The target was a cytochrome c domain-containing protein from the Bacteroidota/Chlorobiota group.

Target sequence: MQPHHFSLRHPLIRISTTLLLCFFCPTCAEPAKDSASPDSVWLKGTSDEKFHTVARQLRGFDMAMMETAHRYTELYWAGRDGNWQYAKYQAEKIRTAIENGLQRRPKRAASAQTFLTFVLPEMLTAIEKQDSSLFWNRFGALTSTCNACHEAEKVAFINVAPPETRLSPAHLFK

Starting minibinder sequence: MDLEAWVARRLQARGPSTYEEAEAALEEIEDELKALLAEELKKDPKMTPGEALRIIEDYEDLEDEILEEFKQ

Backbone model:
Amino acid sequence: MQPHHFSLRHPLIRISTTLLLCFFCPTCAEPAKDSASPDSVWLKGTSDEKFHTVARQLRGFDMAMMETAHRYTELYWAGRDGNWQYAKYQAEKIRTAIENGLQRRPKRAASAQTFLTFVLPEMLTAIEKQDSSLFWNRFGALTSTCNACHEAEKVAFINVAPPETRLSPAHLFK
Amino acid sequence: MDLEAWVARRLQARGPSTYEEAEAALEEIEDELKALLAEELKKDPKMTPGEALRIIEDYEDLEDEILEEFKQ
């Protein structure tokens, strides 16, 4: 903006008196009205353009799989700790992550159906029962079904296996 | 790889004229891409599974854009 000819403010004279006096006080700052004006710093254009920008930032199914991979690992360690509340949290978030990914990539729905409809609910049942033996049985089925979907989607070069090294900072609280 | 050029050539060779034809063609092209990436993972030590997934996701974004044009 080229002209800053607006006299924005009265000259401020501050007397440090120690040295100076300042009777000048800028008027109250403009109210912090968040005008969700048509544009923000990074979301610009029409509503359609803004939604397109947000959708691209969310990315697609690869982002859902990145979240799922993290949560699968946390679910494993929660099971090892007997931390059933954390296990439930992670398993529920796996469901949400995959459902969100399918919203972006609906043609994957058939490949994910067994996982979402049977395997994940049975995993959650084992967690709610706090049954370690059943948990590990259902975790095995969950792992196999992750890989079945990858086979059906012709990405079998991605193989899911239980973690060998615990890199998670999350531990059971005592 | 220039993914847009690679896809454009294969789509052009098939010549779809309807949304349904384009959808079928793009599914075949995606299968070809996945097969190509699976072979590159065996042969190219610089190719990682993460890179292959990123290429597939870029393809699916491009697929959405192409199909949107056939709806018009």

All structures and effects of sequence changes described here were predicted by a model, not measured.

## Design 1: E57D

E57D shortened an acidic side chain on the binder's helix 3. E57 had hydrogen-bonded to the backbone of target G60 and F61, formed a salt bridge with R105 and lain against the like-charged D62.

With this substitution, the starting design was predicted to be outperformed. D57 kept those contacts and added a backbone hydrogen bond with target R105, suggesting that the shorter acid fitted more snugly. This became the baseline, the best design so far and the basis for further substitutions.

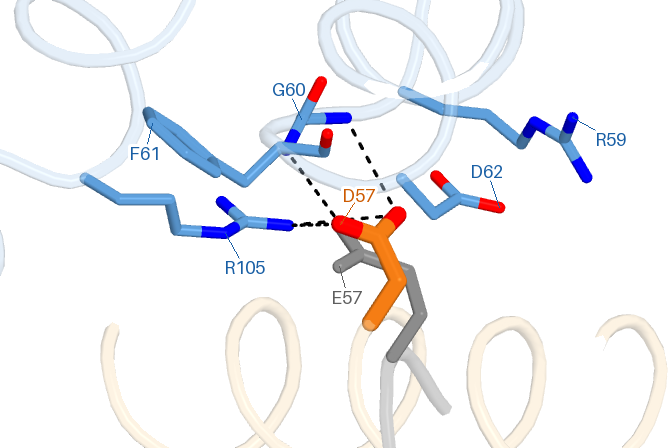
E57D beside target G60, F61, D62 and R105, with the old side chain gray, the new one orange and target residues blue. Throughout, dashed lines are the polar contacts of just the one model drawn; the text goes by what most predictions agree on, which may be fewer bonds.

## Design 2: A38G and L53M

Binder A38, on helix 2, had only grazed target F157, while L53, on helix 3, had rested against F157 and I158.

Predicted affinity turned out higher, and both substitutions were kept. G38 still brushed F157, and M53 retained only the I158 contact. Flexible methionine may have settled more easily, but the contacts did not explain the gain.

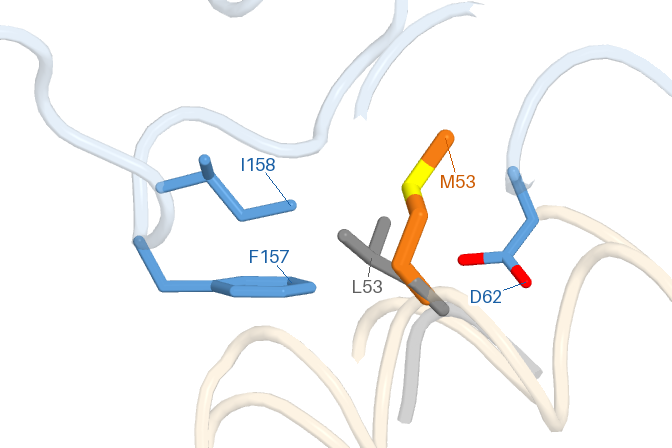
L53M near target D62, F157 and I158.

## Design 3: A52F and E63Q

On the binder's helix 3, A52 had sat against target F157, and E63 had paired with target K107.

Per the model, these substitutions probably impaired recognition severely, so the baseline stood. No reliable binding arrangement emerged. Phenylalanine may have crowded F157, while neutral glutamine could not form a salt bridge; either could have been responsible.

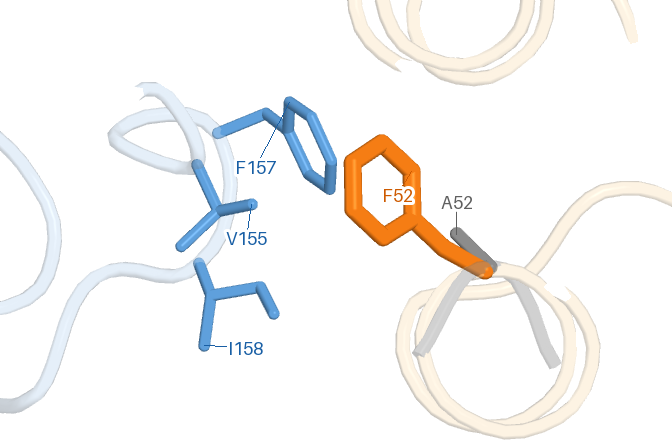
A52F, with the variant laid onto the earlier design's pose, near target V155, F157 and I158.

## Design 4: K34E and E60A

Binder K34 had reached from helix 2 to target E153, making a salt bridge and a hydrogen bond to its backbone, and had touched K154 and V155. Binder E60 had paired with target R105 and R108.

Binding-wise, the variant was predicted to be greatly impaired, and it was dropped. The model could not place it with confidence. An acid facing E153 plausibly caused repulsion, though alanine also gave up the attraction to the arginines.

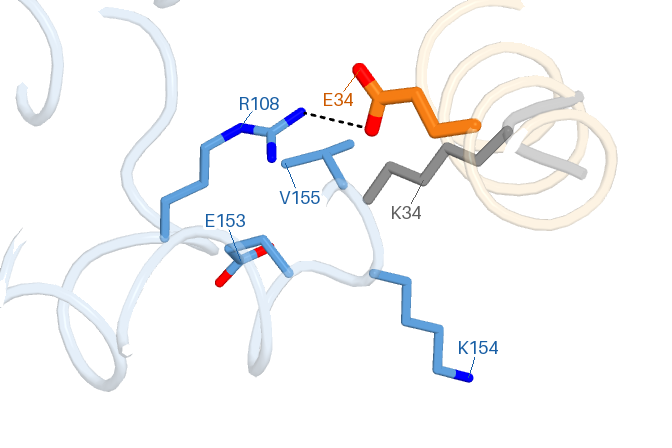
K34E among target R108, E153, K154 and V155.

## Design 5: D57E and E60D

This design swapped the lengths of two binder acids. D57 had gripped the target backbone from G60 to D62 as well as R105, while E60 had bridged to R105 and R108.

In summary, the prediction was a setback, and neither substitution stayed. E57 lost the backbone hydrogen bonds with target G60 and R105, whereas D60 kept its partners and added K107. Given Design 1, the longer acid at position 57 was the likelier cause.

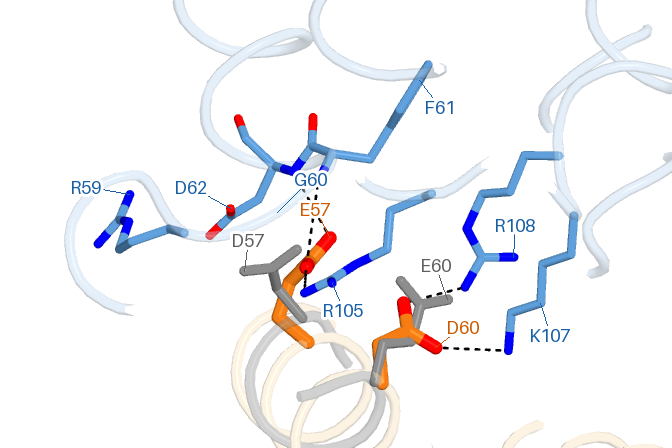
D57E and E60D with target G60, F61, D62, R105, K107 and R108.

## Design 6: K34Y, R54K and D57R

In the baseline, K34 had held target E153, R54 had skimmed target R59 and D62, and D57 had linked the backbone around target G60 with R105.

With these substitutions, the binder likely ranked far below the baseline, which was retained. Its position on the target was uncertain. Arginine at position 57 would have faced the positive R105, and tyrosine could not replace lysine's charge, so several changes may have contributed.

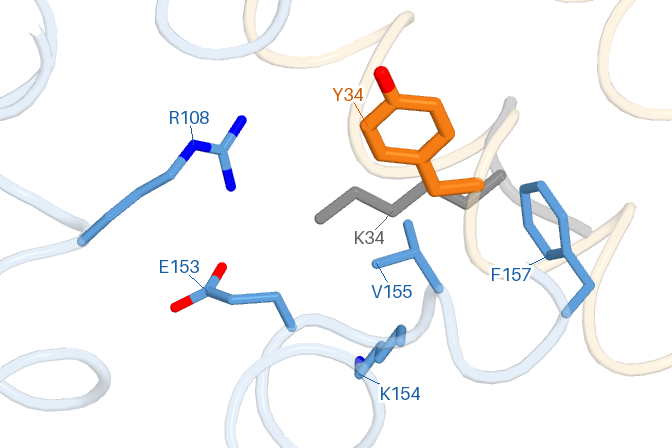
K34Y near target R108, E153, K154, V155 and F157.

## Design 7: M53L and D57T

M53L restored the binder's original leucine where methionine had touched target I158. D57T replaced the acid that had engaged target R105 and the backbone from G60 to D62.

Had these gone ahead, the baseline would have been the better binder by far, according to the model, so it stayed. No dependable complex was predicted. Threonine is close to aspartate in size but branched and uncharged, hinting that shortness alone was not enough, although leucine may have shared the blame.

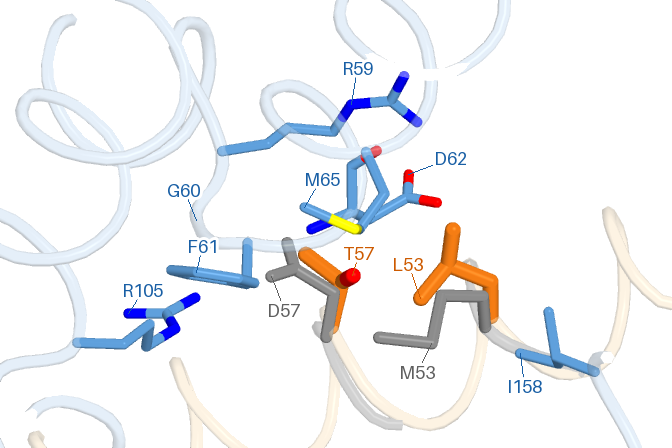
D57T and M53L, with the variant laid onto the earlier design's pose, near target G60, D62, M65, R105 and I158.

## Design 8: R54F and D64E

Binder R54 had made only glancing contact with target R59 and D62. Farther along helix 3, D64 had formed a salt bridge with target R105.

Computed affinity came out higher, making this the new baseline. F54 lay against target M66 and made a backbone hydrogen bond with R59, while E64 reached both R104 and R105. Binder D57 and D58 gained salt bridges to R59, and M53 met target M65, though A52 lost its packing against F157. Removing a positive charge near R59, adding a hydrophobic ring and lengthening the acid could each have helped.

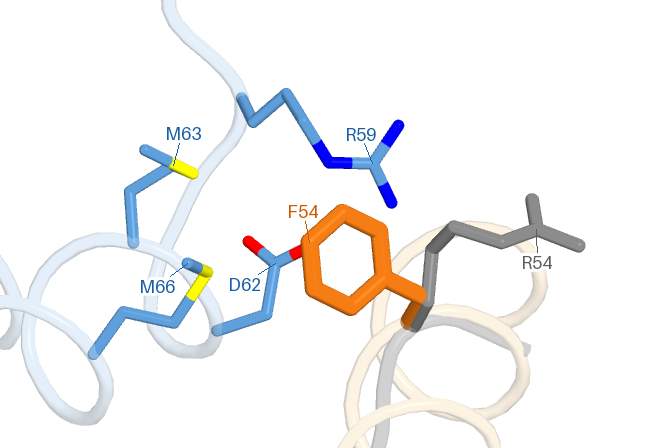
R54F beside target R59, D62, M63 and M66.

## Design 9: K34D, M53N and D58Q

Binder K34 had paired with target E153, M53 had nestled against target M65 and I158, and D58 had bridged to target R59.

The model indicated that recognition probably suffered greatly, and the design was set aside. With no trustworthy placement, the reasons could only be inferred: an acid facing E153, a polar amide on a hydrophobic patch and a missing charge beside R59.

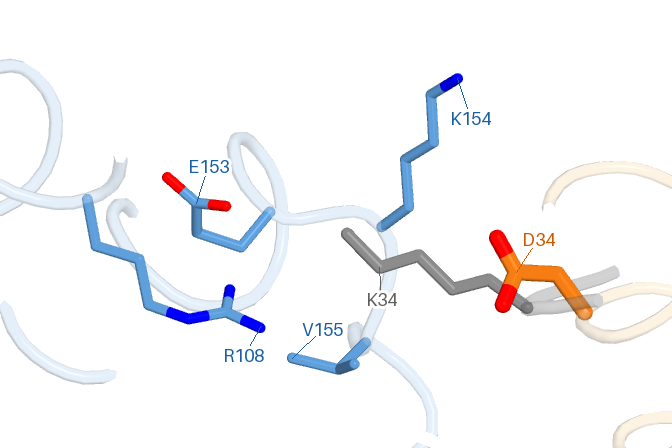
K34D with target R108, E153, K154 and V155.

## Design 10: E30A, D61N and E65R

Each of these binder acids had formed salt bridges with the target: E30 with K107 and R108, D61 with R104 and R105, and E65 with R56.

In modelled binding, the variant was impaired, so the baseline held. A30 made no lasting contact, N61 only hydrogen-bonded to R105, and R65 sat near the like-charged R56. The bridges from binder K34 to E153 and from E64 to R104 also disappeared. A poorer charge match with this basic surface was the likely cause.

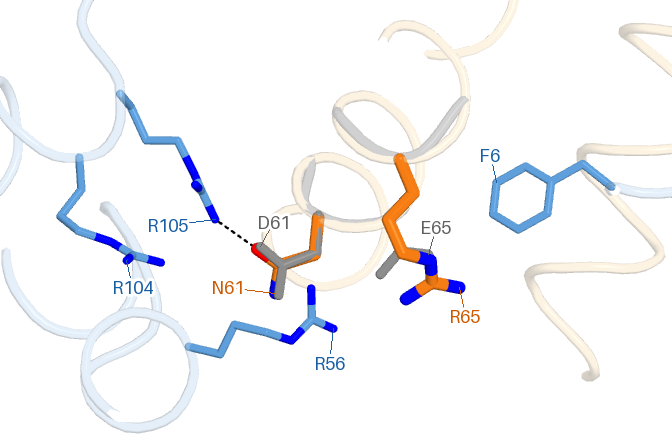
D61N and E65R, with the old binder laid onto the new pose, near target R56, R104 and R105.

## Design 11: A52S, F54N and I56H

Binder A52 had lightly touched target F157, and I56 had brushed V155 and F157. Binder F54 had leaned on target M66 and made a backbone hydrogen bond with R59.

The predicted verdict was a large setback, and nothing was carried forward. The model found no convincing way to seat the binder. All three substitutions added polarity near hydrophobic target residues, which probably made those surfaces less favorable to bury.

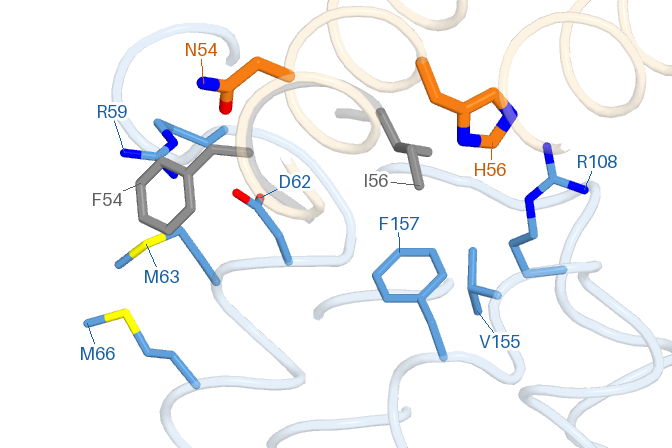
F54N and I56H near target R59, M63, M66, V155 and F157.

## Design 12: E60D

This time E60D came alone, shortening the binder acid that had rested on target R105 and paired with both R105 and R108.

With E60D, the binder likely ranked alongside the baseline, which kept E60. D60 preserved those contacts and added a salt bridge to target K107 without evident benefit. The flexible basic side chains nearby apparently accommodated either length, further implicating D57E in Design 5.

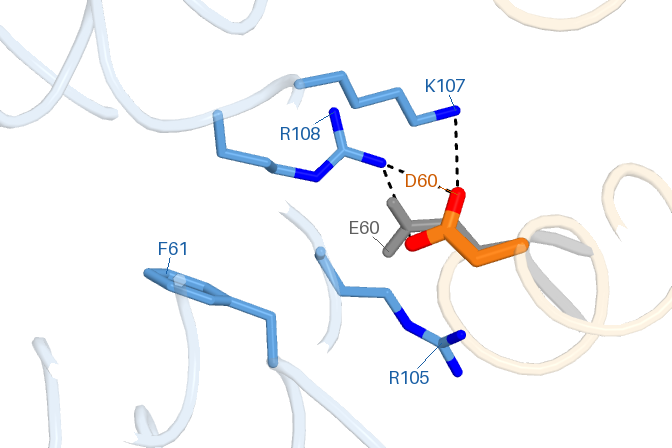
E60D beside target F61, R105, K107 and R108.

## Design 13: L36A, L41V and G50I

Binder L41, on helix 2, had packed against target F157. Neither L36 on that helix nor G50 on helix 3 had touched the target consistently.

Once these substitutions were made, the baseline was expected to be outperformed, and all three were adopted. A36 stayed clear of the target, V41 still met F157, and I50 grazed M66. Binder A52 regained F157, while M53 gained packing against target D62 and M66. The benefit may have come from this resettling of neighbors, with no single substitution isolated as its source.

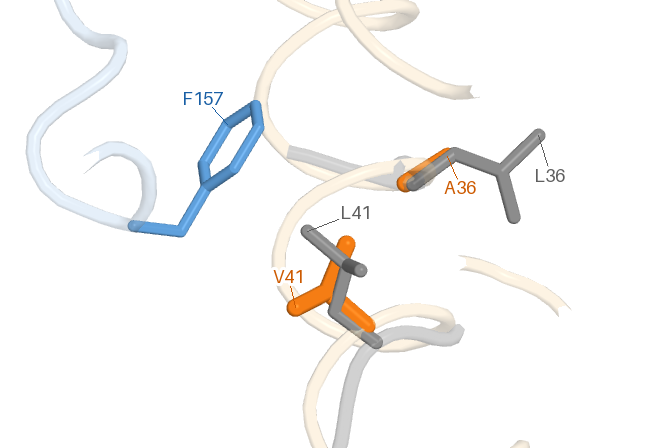
L41V and L36A, shown with target F157.

## Design 14: E30R and E64F

Binder E30 had formed salt bridges with target K107 and R108, as E64 had with R104 and R105.

Predicted affinity turned out lower, and the baseline remained. The binder shifted, with R30 near the like-charged K107 and F64 finding no stable partner. Binder M53 picked up target I158, but D57 lost its backbone hydrogen bond with R105 and D61 its bridge to R104. As in Design 10, removing acids from this basic patch seemed costly.

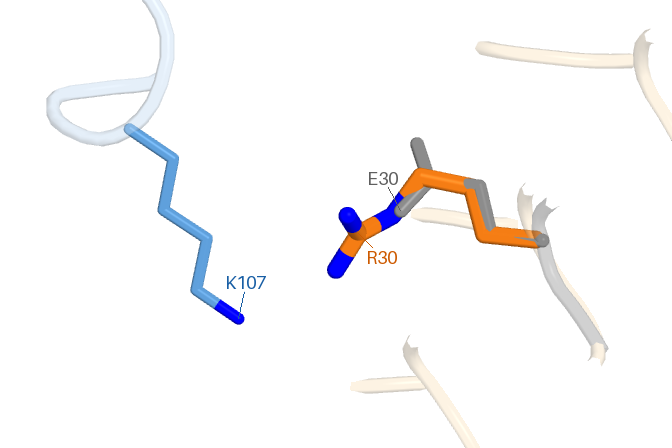
E30R, with the old binder laid onto the new pose, near target K107.

## Design 15: K34E

K34E alone reversed the charge of the binder lysine that had bonded to target E153 and lain against K154 and V155, close to R108.

Per the model, this probably weakened recognition sharply, and it was not kept. E34 retained only the V155 contact, and a new contact between binder M53 and target I158 did not compensate. Although R108 might have seemed to invite an acid, the salt bridge and hydrogen bond with E153 apparently mattered more.

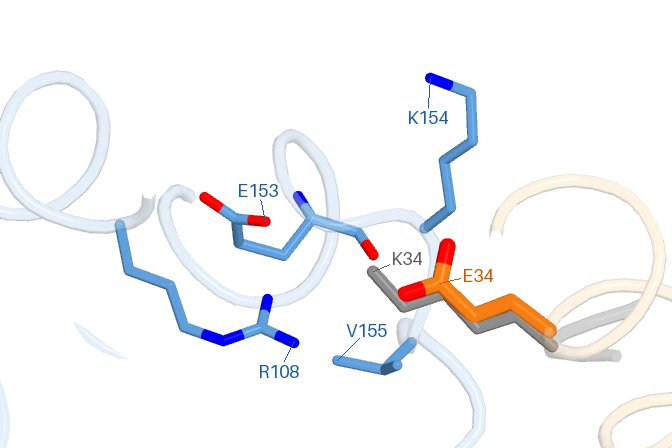
K34E beside target R108, E153, K154 and V155.

## What the predictions favored

Design 13 was the best overall, with predicted binding far better than the start's and a confidently modelled interface. It carried L36A, A38G, L41V, G50I, L53M, R54F, E57D and D64E.

Final sequence: MDLEAWVARRLQARGPSTYEEAEAALEEIEDELKAALGEEVKKDPKMTPIEAMFIIDDYEDLEEEILEEFKQ

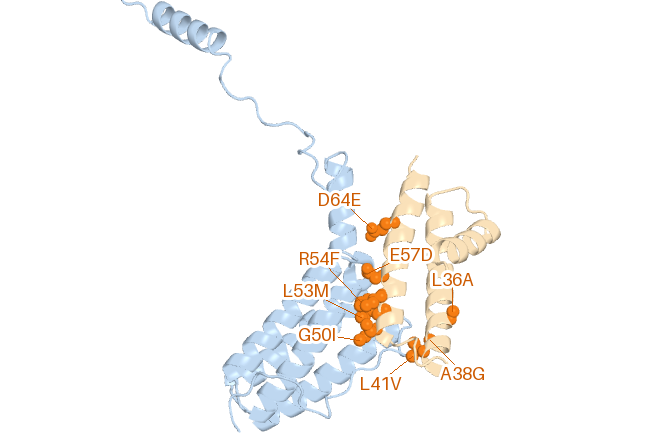
The whole final complex, with the target pale blue, the binder pale orange and side chains that differ from the start as orange spheres.

The clearest preferences, each supported by a single substitution, were binder K34 opposite target E153, and the short acid D57 against target R105 and the backbone at G60 and F61. Around them, the predictions favored binder acids facing the target's basic residues: E30 by K107 and R108, D58 by R59, D61 and E64 by R104 and R105, E63 by K107, and E65 by R56. These were changed only in combination, so their individual weights remained uncertain. Position 60 accepted either acid, and binder D31, paired with target K154, went untested.

The predictions also favored hydrophobic cover, with binder M53 and F54 against target M63, M65 and M66, and the modestly sized V41 and A52 against F157. They disfavored designs that replaced K34 or D57, removed acids facing the basic patch, made positions 52 to 54 and 56 polar where they had been hydrophobic, or possibly crowded F157 from position 52.